Design review: an antibody Fv against a DUF1330 domain-containing protein

The binder covered a patch of helix, strands and adjoining loops on a DUF1330 domain-containing protein from Burkholderiaceae, a surface mixing charged and nonpolar side chains. All structures and binding outcomes here were computed, and none was measured.

Target sequence: MSAYVVAEVEVKDRAAYESYLPIAAEALKIYGGKFIARGGVAEALEGEPAKPRVVIIEFASAEQARRWHSSPEYAPGLKMRQAAADARLLLVDGL

Starting design: VH: QVKLVQSGAEVKKPGASVKVSCKASGYTFKLYNIAWVRQAPGQGLEWIGEIDPEDLETNYAQKFQGRATMTADTSTSTVYMELSSLRSEDTAVYYCARSTTLDGVMTVWGQGTTVTVSS VL: DIQMTQSPSSLSASVGDRVTITCQASQDLRYALNWYQQKPGKAPKLLIYYRNRLYSGVPSRFSGSGSGTDYTFTISSLQPEDIATYYCQQDYSKPLTFGGGTKVEIK

Structure prediction before any mutation:
């Protein structure tokens, strides 16, 4: 069953964040991650939103999502993103 | 060096179409959106729409829906914006600008293309 | 569509003056508000994004503040090279929309 990484992002250093994007994209391609939501500001229907931008990435399974996140291909991107942005990443099982 | 270079000035008659190009260099073309923004003489900035070169998805302001068409050629790293059924009020400088798929912050801009629509 | 009302439409100030420009949105932007500088005959240039974050290479005399529907752009000490038109732009939702612009001149 599919699994989803829900990433909430606030960019702190725009130029550094944009430098991270190619590394992130390559790692996602290798591990089969596909964007299914991005752009715009996430609207809070109830409660306070955590971060202004939300991205949802679909993987074939939760295990594949974990492999991506802990992968050597993503590791340098992870450090760059953490330096350039505040983010929270949640892994959610699909149906 | 990240750069966006646009095609040259155009003079058109009402009812014609115009196609403006925007050639990207210095970055991975498919990873960033290209937006189009125009500016009529003495007026402010107006967002026309954007294209994601990865999947060719487009988003147009309602005012331009049905008249504007954006396409991308990944082999030449070039985005095109075509505006049909031109009127005199379409006279403007047309800019392309790079943003990310995360938000609408436009960090790199082309030099602009002047389109003049006159009888 | 989110309407952006920018004021004033123009201003004149002396070198060294503090300049303030305001931008009002028709709905809450949740800080998704950017500021651009445009000099005559040139493309716009990003100065500030996400309400108050300075873009790389932008002098610290430029700043932004505000929340909800009301945002402010400030030049703490106007310099001759700051003669330009300034635009706010929301990126809360598409279509992206700009304020009408503020032309800043030196007295």
């Amino acid at each position: 069953m599919s699994a989803y990484v829900v990433a909430e992002v606030e960019v702190k250093d725009r130029a550094a964040y944009e430098s991270y994007l190619p590394i992130a994209a390559e790692a996602l391609k290798i591990y089969g991650g596909k964007f299914i939501a991005r752009g715009g500001v996430a609207e809070a229907l109830e409660g306070e939103p955590a971060k202004p931008r939300v991205v949802i990435i679909e993987f074939a399974s939760a295990e594949q999502a974990r492999r991506w996140h802990s992968s050597p291909e993503y590791a340098p991107g992870l450090k760059m993103r953490q330096a350039a942005a505040d983010a929270r990443l949640l892994l959610v099982d699909g149906l | 060096q990240v750069k966006l270079v646009q095609s040259g000035a155009e003079v058109k008659k009402p009812g014609a179409s115009v196609k403006v190009s925007c050639k990207a260099s210095g970055y991975t073309f498919k990873l960033y959106n290209i937006a189009w923004v125009r500016q009529a003489p003495g007026q402010g900035l107006e967002w026309i729409g954007e294209i994601d070169p990865e999947d060719l998805e487009t988003n147009y302001a309602q005012k331009f829906q049905g008249r504007a068409t954006m396409t991308a050629d990944t082999s030449t790293s070039t985005v095109y914006m075509e505006l049909s059924s031109l009127r005199s009020e379409d006279t403007a400088v047309y800019y392309c600008a790079r943003s990310t798929t995360l938000d609408g912050v436009m960090t790199v801009w082309g030099q602009g293309t002047t389109v003049t629509v006159s009888s | 569509d989110i309407q952006m009302t920018q004021s004033p439409s123009s201003l004149s100030a002396s070198v060294g003056d503090r300049v303030t420009i305001t931008c009002q949105a028709s709905q809450d932007l949740r800080y998704a508000l950017n500021w651009y500088q445009q000099k005559p005959g040139k493309a716009p240039k990003l100065l500030i994004y996400y309400r108050n974050r300075l873009y790389s290479g932008v002098p610290s005399r430029f700043s932004g503040s505000g929340s909800g529907t009301d945002y402010t752009f400030t030049i703490s000490s106007l310099q001759p090279e700051d003669i330009a038109t300034y635009y706010c732009q929301q990126d809360y939702s598409k279509p992206l929309t700009f304020g009408g612009g503020t032309k800043v001149e030196i007295k």

Binder residues are marked HC (heavy chain) or LC (light chain), and unmarked residues belong to the target. Numbering is sequential along each chain. The incumbent is the best design so far.

Round 1. HC T100I and HC D103R changed CDR-H3. The threonine had hydrogen-bonded to R14 and touched E18 and L21, while the aspartate had salt-bridged R14 and touched R53. With both included, the binder was predicted to fall far below the incumbent. No reliable pose emerged, though an arginine facing target arginines plausibly caused repulsion.

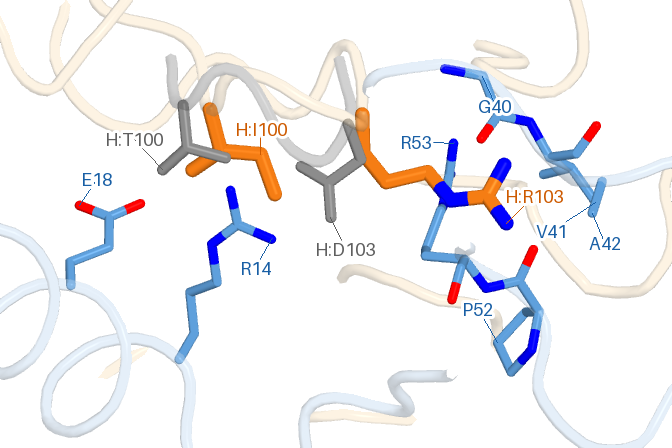
HC T100I and HC D103R overlaid on the earlier pose near R14, E18 and R53, with old side chains gray, new ones orange and target residues blue. Throughout, dashed lines are the polar contacts of just the one model drawn; the text goes by what most predictions agree on, which may be fewer bonds.

Round 2. HC L102H replaced a leucine lying against V9, Y17 and R53, and HC D103T replaced the aspartate paired with R14. In summary, this was a large predicted setback. The binder could not be placed confidently, and losing either nonpolar packing or the negative charge could have been responsible.

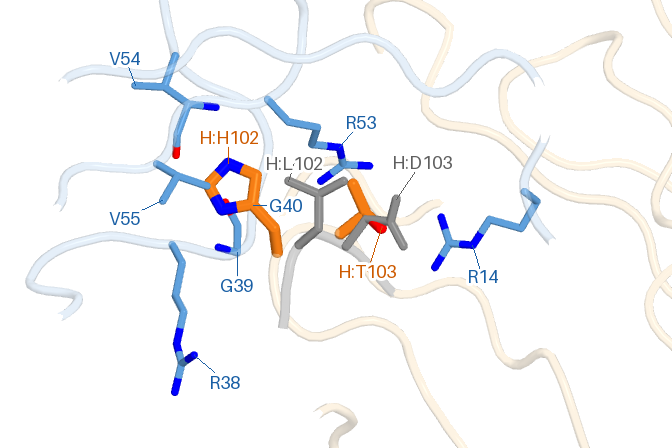
HC L102H and HC D103T overlaid on the earlier pose near R14, R38 and R53.

Round 3. HC T101S trimmed a CDR-H3 residue that touched and hydrogen-bonded to R38 and shared a backbone hydrogen bond with G39. Computed binding was about unchanged, and the incumbent stayed. Serine kept all these contacts, suggesting that the methyl group added little.

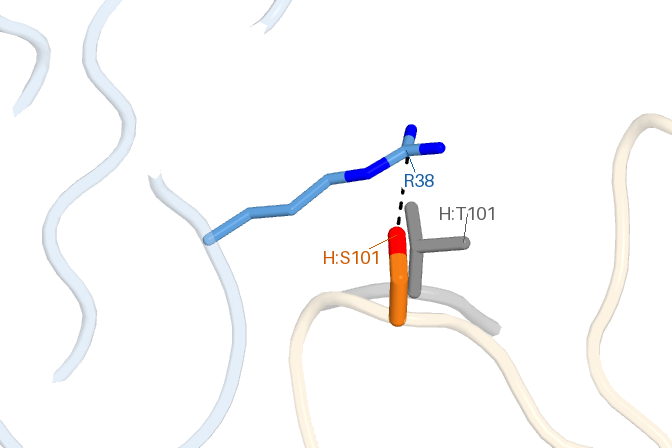
HC T101S beside R38.

Round 4. HC T100S shortened the threonine contacting R14, E18 and L21. This form was predicted to grip more tightly and became the incumbent. Serine only grazed R14. In CDR-H1, HC L31 shifted from A25 to L21 and HC Y32 gained packing against E18, but HC Y32 and HC T107 lost hydrogen bonds to E18. These contacts did not readily explain the gain.

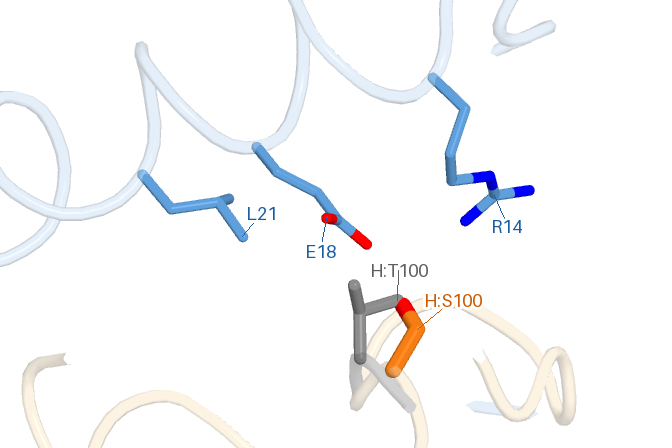
HC T100S with R14, E18 and L21.

Round 5. HC T101K replaced the threonine bonded to R38. LC R53Y replaced a CDR-L2 arginine that salt-bridged E10, bonded to the V11 backbone and lay against K12. With both, the modelled complex was far more stable, and they were kept. Tyrosine hydrogen-bonded to E10 and packed against E10 and K12, perhaps relieving repulsion from K12. The new lysine sat against like-charged R38, which lost its salt bridge to HC D52. Chemistry pointed toward the tyrosine, but neither edit was isolated.

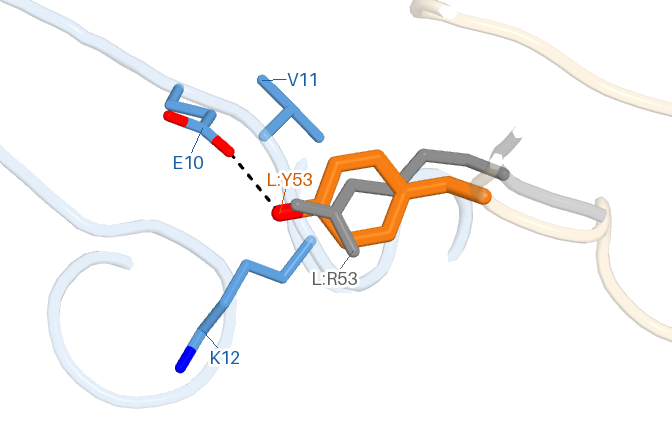
LC R53Y with E10, V11 and K12.

Round 6. HC L102Y enlarged the leucine against V9, Y17 and R53, and HC V105Q replaced a CDR-H3 valine resting on R14. Together they sharply lowered predicted affinity. No dependable pose resulted, so crowding by the ring and added polarity remained only possible causes.

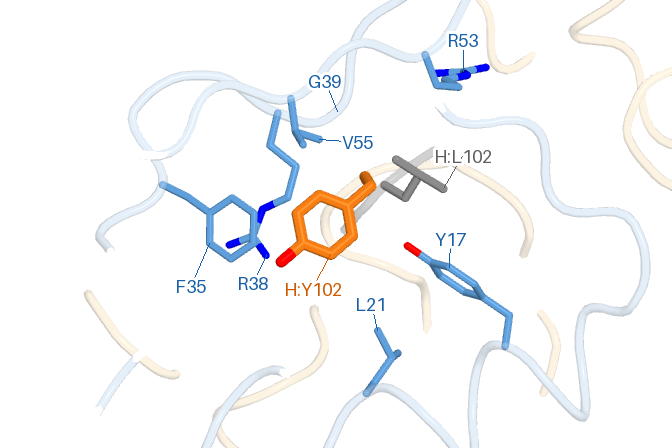
HC L102Y overlaid on the earlier pose near Y17, R38 and R53.

Round 7. HC Y32F removed the hydroxyl from a ring touching E18 and L21. LC Y49Q replaced a framework tyrosine that touched V11 and R14 and bonded to the K12 and R14 backbones. With both included, the binder was expected to outbind the incumbent, and it took over. Phenylalanine preserved the packing, while glutamine hydrogen-bonded to R14 and the V11 backbone. LC Y53 reached V11 and LC Y55 reached A15, suggesting a closer fit.

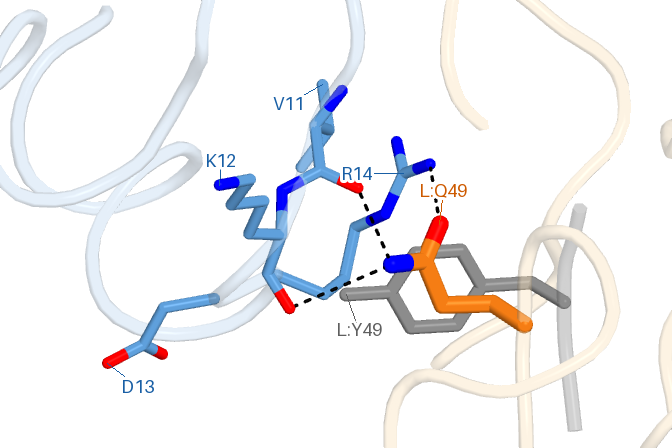
LC Y49Q with V11, K12, D13 and R14.

Round 8. HC K30E and LC Y31R changed CDR-H1 and CDR-L1 residues without persistent target contacts, and HC S100T reverted the serine grazing R14. The combination was a predicted improvement and was carried forward. Threonine again met E18 and L21, and HC D103 gained a salt bridge to R53, while the new charged residues made no lasting contact. Since serine had been favored in round 4, the charge edits may have helped indirectly.

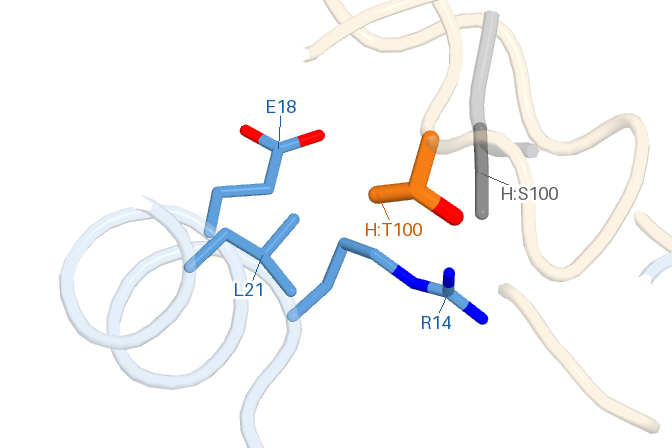
HC S100T with R14, E18 and L21.

Round 9. HC L31I altered a leucine on P22 and A25, and LC D91S replaced a CDR-L3 aspartate salt-bridged to R53. Computed binding weakened relative to the incumbent. Isoleucine touched L21 and P22, and serine kept only a backbone hydrogen bond to R53. HC D103 also lost its bridge to R53, and these losses probably outweighed a new bridge from LC R31 to E10.

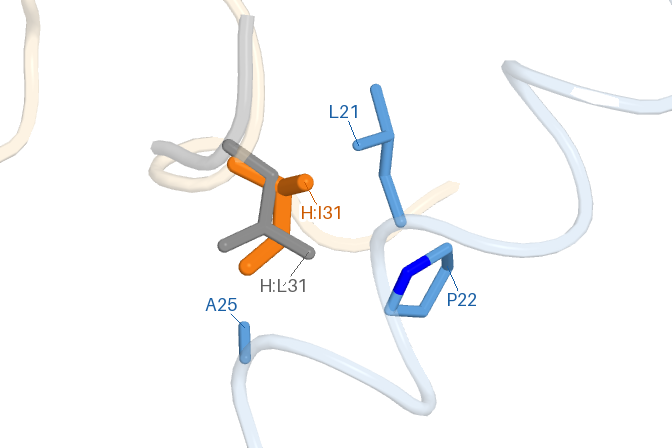
HC L31I with L21, P22 and A25.

Round 10. LC A32Y enlarged a CDR-L1 alanine that scarcely reached R53, and LC Q49Y reverted the glutamine bonded to V11, K12 and R14. This form was predicted to grip far less tightly. LC Y49 still bonded to those residues, and LC Y32 met V41, P52 and R53. However, HC L102 left V9 and LC D91 lost its backbone bond to R53, suggesting that added bulk disturbed the neighboring fit.

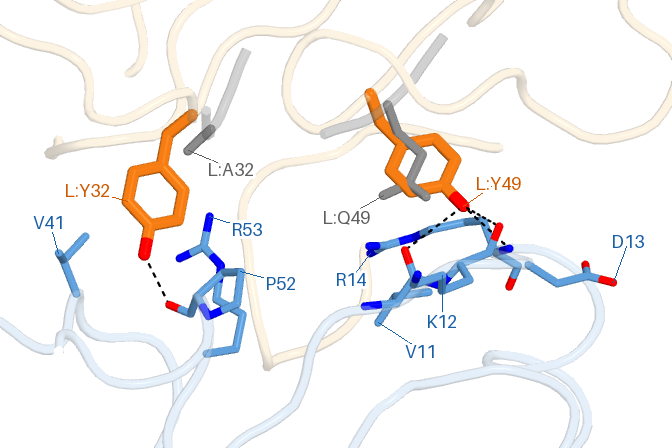
LC Q49Y and LC A32Y with V11, R14, V41, P52 and R53.

Round 11. LC Y55R replaced a CDR-L2 ring lying on R14 and A15, and LC S93D replaced a CDR-L3 serine brushing V41. With both, the complex was predicted to be far less stable. Its geometry was uncertain, but exchanging aromatic packing for positive charge beside R14 was a plausible cause.

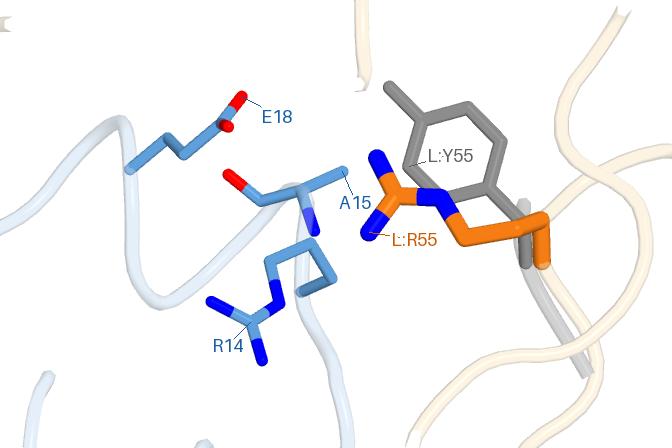
LC Y55R overlaid on the earlier pose near R14, A15 and E18.

Round 12. HC F32Y restored the hydroxyl near E18 and L21, and HC R98H replaced the CDR-H3 arginine salt-bridged to E18. The pair greatly lowered modelled affinity. Tyrosine packed as before, but the shorter, mostly neutral histidine hardly reached E18. That lost bridge was the likelier cause, and the one between HC D103 and R53 also disappeared.

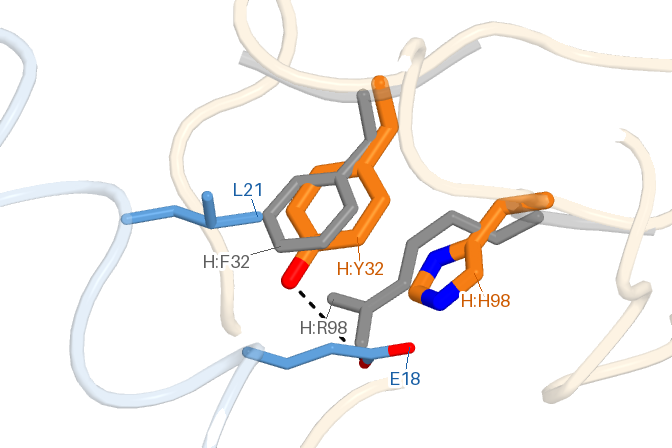
HC F32Y and HC R98H with E18 and L21.

Round 13. HC F32I replaced the ring on E18 and L21, and LC Y53K replaced the ring on E10 and K12. Carrying both, the binder was expected to trail the incumbent by a wide margin. Each new side chain made only glancing contact, suggesting that neither could cover the surface as the aromatic rings had.

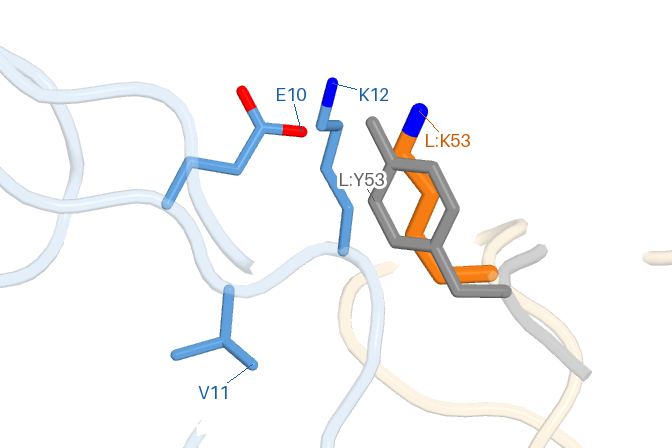
LC Y53K with E10, V11 and K12.

Round 14. HC D103N neutralized the aspartate bridging R14 and R53. This single edit was a large predicted setback, and no trustworthy pose remained. Because asparagine is nearly the same size, the negative charge was probably what mattered, consistent with rounds 1 and 2.

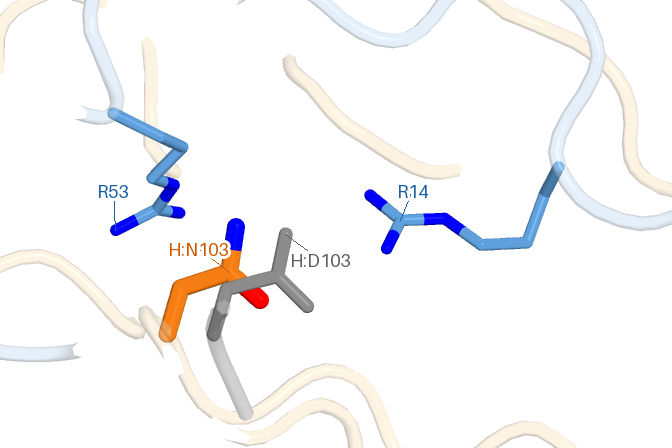
HC D103N overlaid on the earlier pose near R14 and R53.

Round 15. HC D52S replaced a CDR-H2 aspartate in marginal contact with R38, and HC L102F enlarged the leucine on V9, Y17 and R53. Computed binding was weaker than the incumbent's. Serine made no lasting contact, while phenylalanine packed against R38 and V55 instead and bonded through its backbone to R53. Either the shifted packing or the lost charge could have contributed.

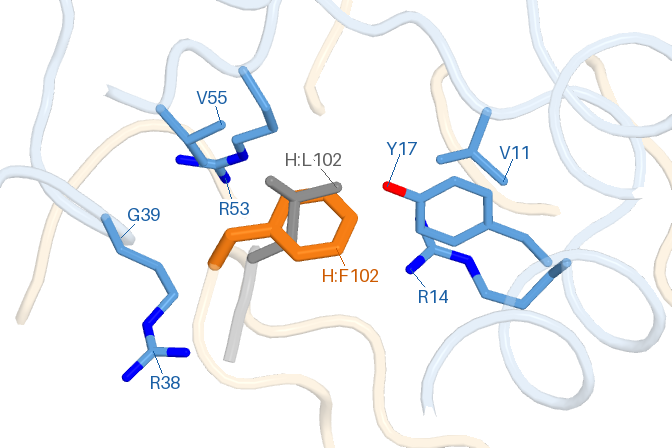
HC L102F with Y17, R38, R53 and V55.

Round 16. HC K101P, HC L102F and LC Y53T replaced the lysine against R38, the leucine against V9, Y17 and R53, and the tyrosine against E10 and K12. This form was predicted to hold far less tightly. Proline still touched R38, and phenylalanine met Y17, L21, R38 and G39. Threonine retained only K12, and LC Y50 also left E10. Uncovering E10 or constraining CDR-H3 with proline may have been costly.

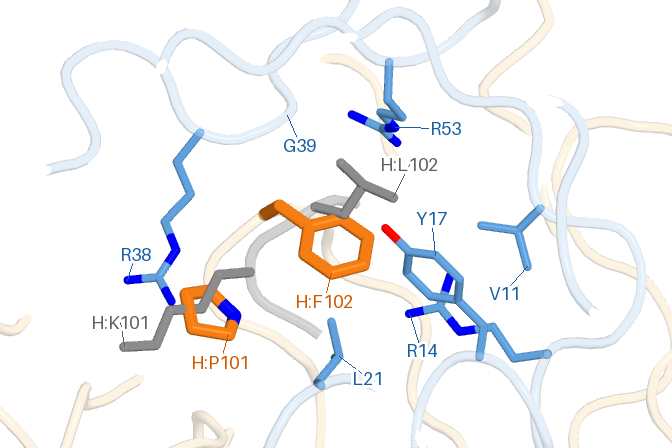
HC L102F and HC K101P with Y17, L21, R38 and G39.

Round 17. HC L102D put a charge in place of the same leucine, and HC T107W enlarged a CDR-H3 threonine that touched R14 and hydrogen-bonded to E18. With both, the modelled complex was far less stable. Aspartate bonded to Y17 and salt-bridged R38, while tryptophan touched only R14. The new polar contacts apparently could not offset the lost packing and E18 bond.

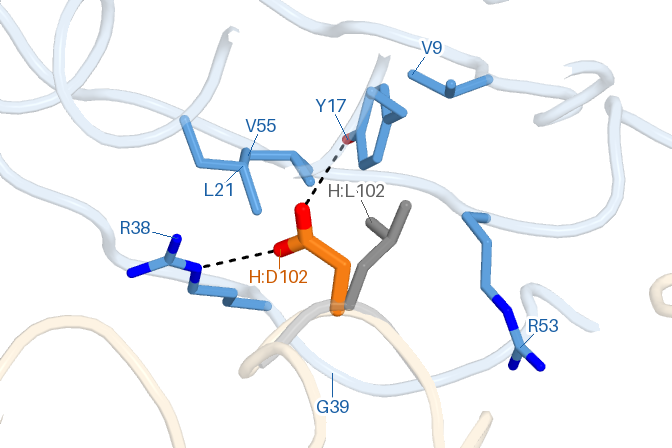
HC L102D with V9, Y17, R38 and R53.

Round 18. HC D52S alone replaced the aspartate at the edge of R38. It lowered predicted affinity. Serine had no stable contact, and although HC E54 picked up a bridge to R38, less negative charge there probably hurt. This edit could therefore have accounted for round 15 without any penalty from HC L102F.

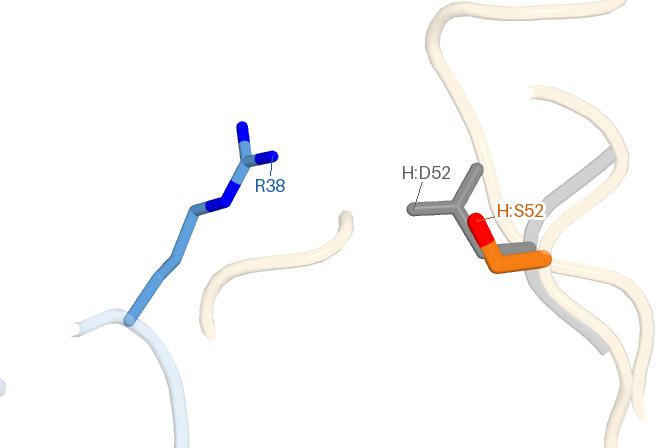
HC D52S beside R38.

The best design came from round 8 and was predicted to bind far better than the start, with a confidently modelled interface. It carried HC K30E, HC Y32F, HC T101K, LC Y31R, LC Y49Q and LC R53Y, with HC T100 restored.

Final design: VH: QVKLVQSGAEVKKPGASVKVSCKASGYTFELFNIAWVRQAPGQGLEWIGEIDPEDLETNYAQKFQGRATMTADTSTSTVYMELSSLRSEDTAVYYCARSTKLDGVMTVWGQGTTVTVSS VL: DIQMTQSPSSLSASVGDRVTITCQASQDLRRALNWYQQKPGKAPKLLIQYRNYLYSGVPSRFSGSGSGTDYTFTISSLQPEDIATYYCQQDYSKPLTFGGGTKVEIK

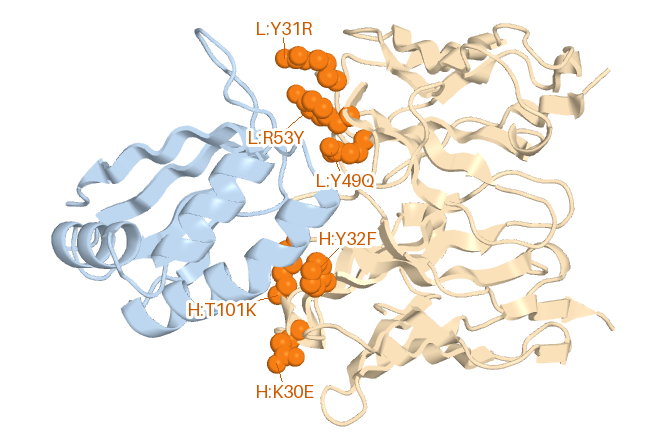
The final complex, with the target pale blue, the binder pale orange and side chains differing from the start as orange spheres.

The predictions favored a binder that matched the target's charges. The clearest requirement was aspartate at HC 103, between R14 and R53, and a single edit also supported aspartate at HC 52, near R38. Combined edits suggested keeping LC D91 against R53 and HC R98 against E18.

Around those pairs, again judging from combined edits, the predictions favored aromatic rings at HC 32 over E18 and L21, at LC 53 over E10 and K12, and at LC 55 over R14 and A15. They also favored glutamine at LC 49 for backbone hydrogen bonds and a nonpolar leucine at HC 102 against V9 and Y17. Small hydroxyl side chains suited HC 100, while HC 101 accepted threonine, serine or lysine. Predicted binding suffered in designs that removed the central salt bridges, put arginine at HC 103 or LC 55, made HC 102 polar, or added large rings at LC 32 or HC 107.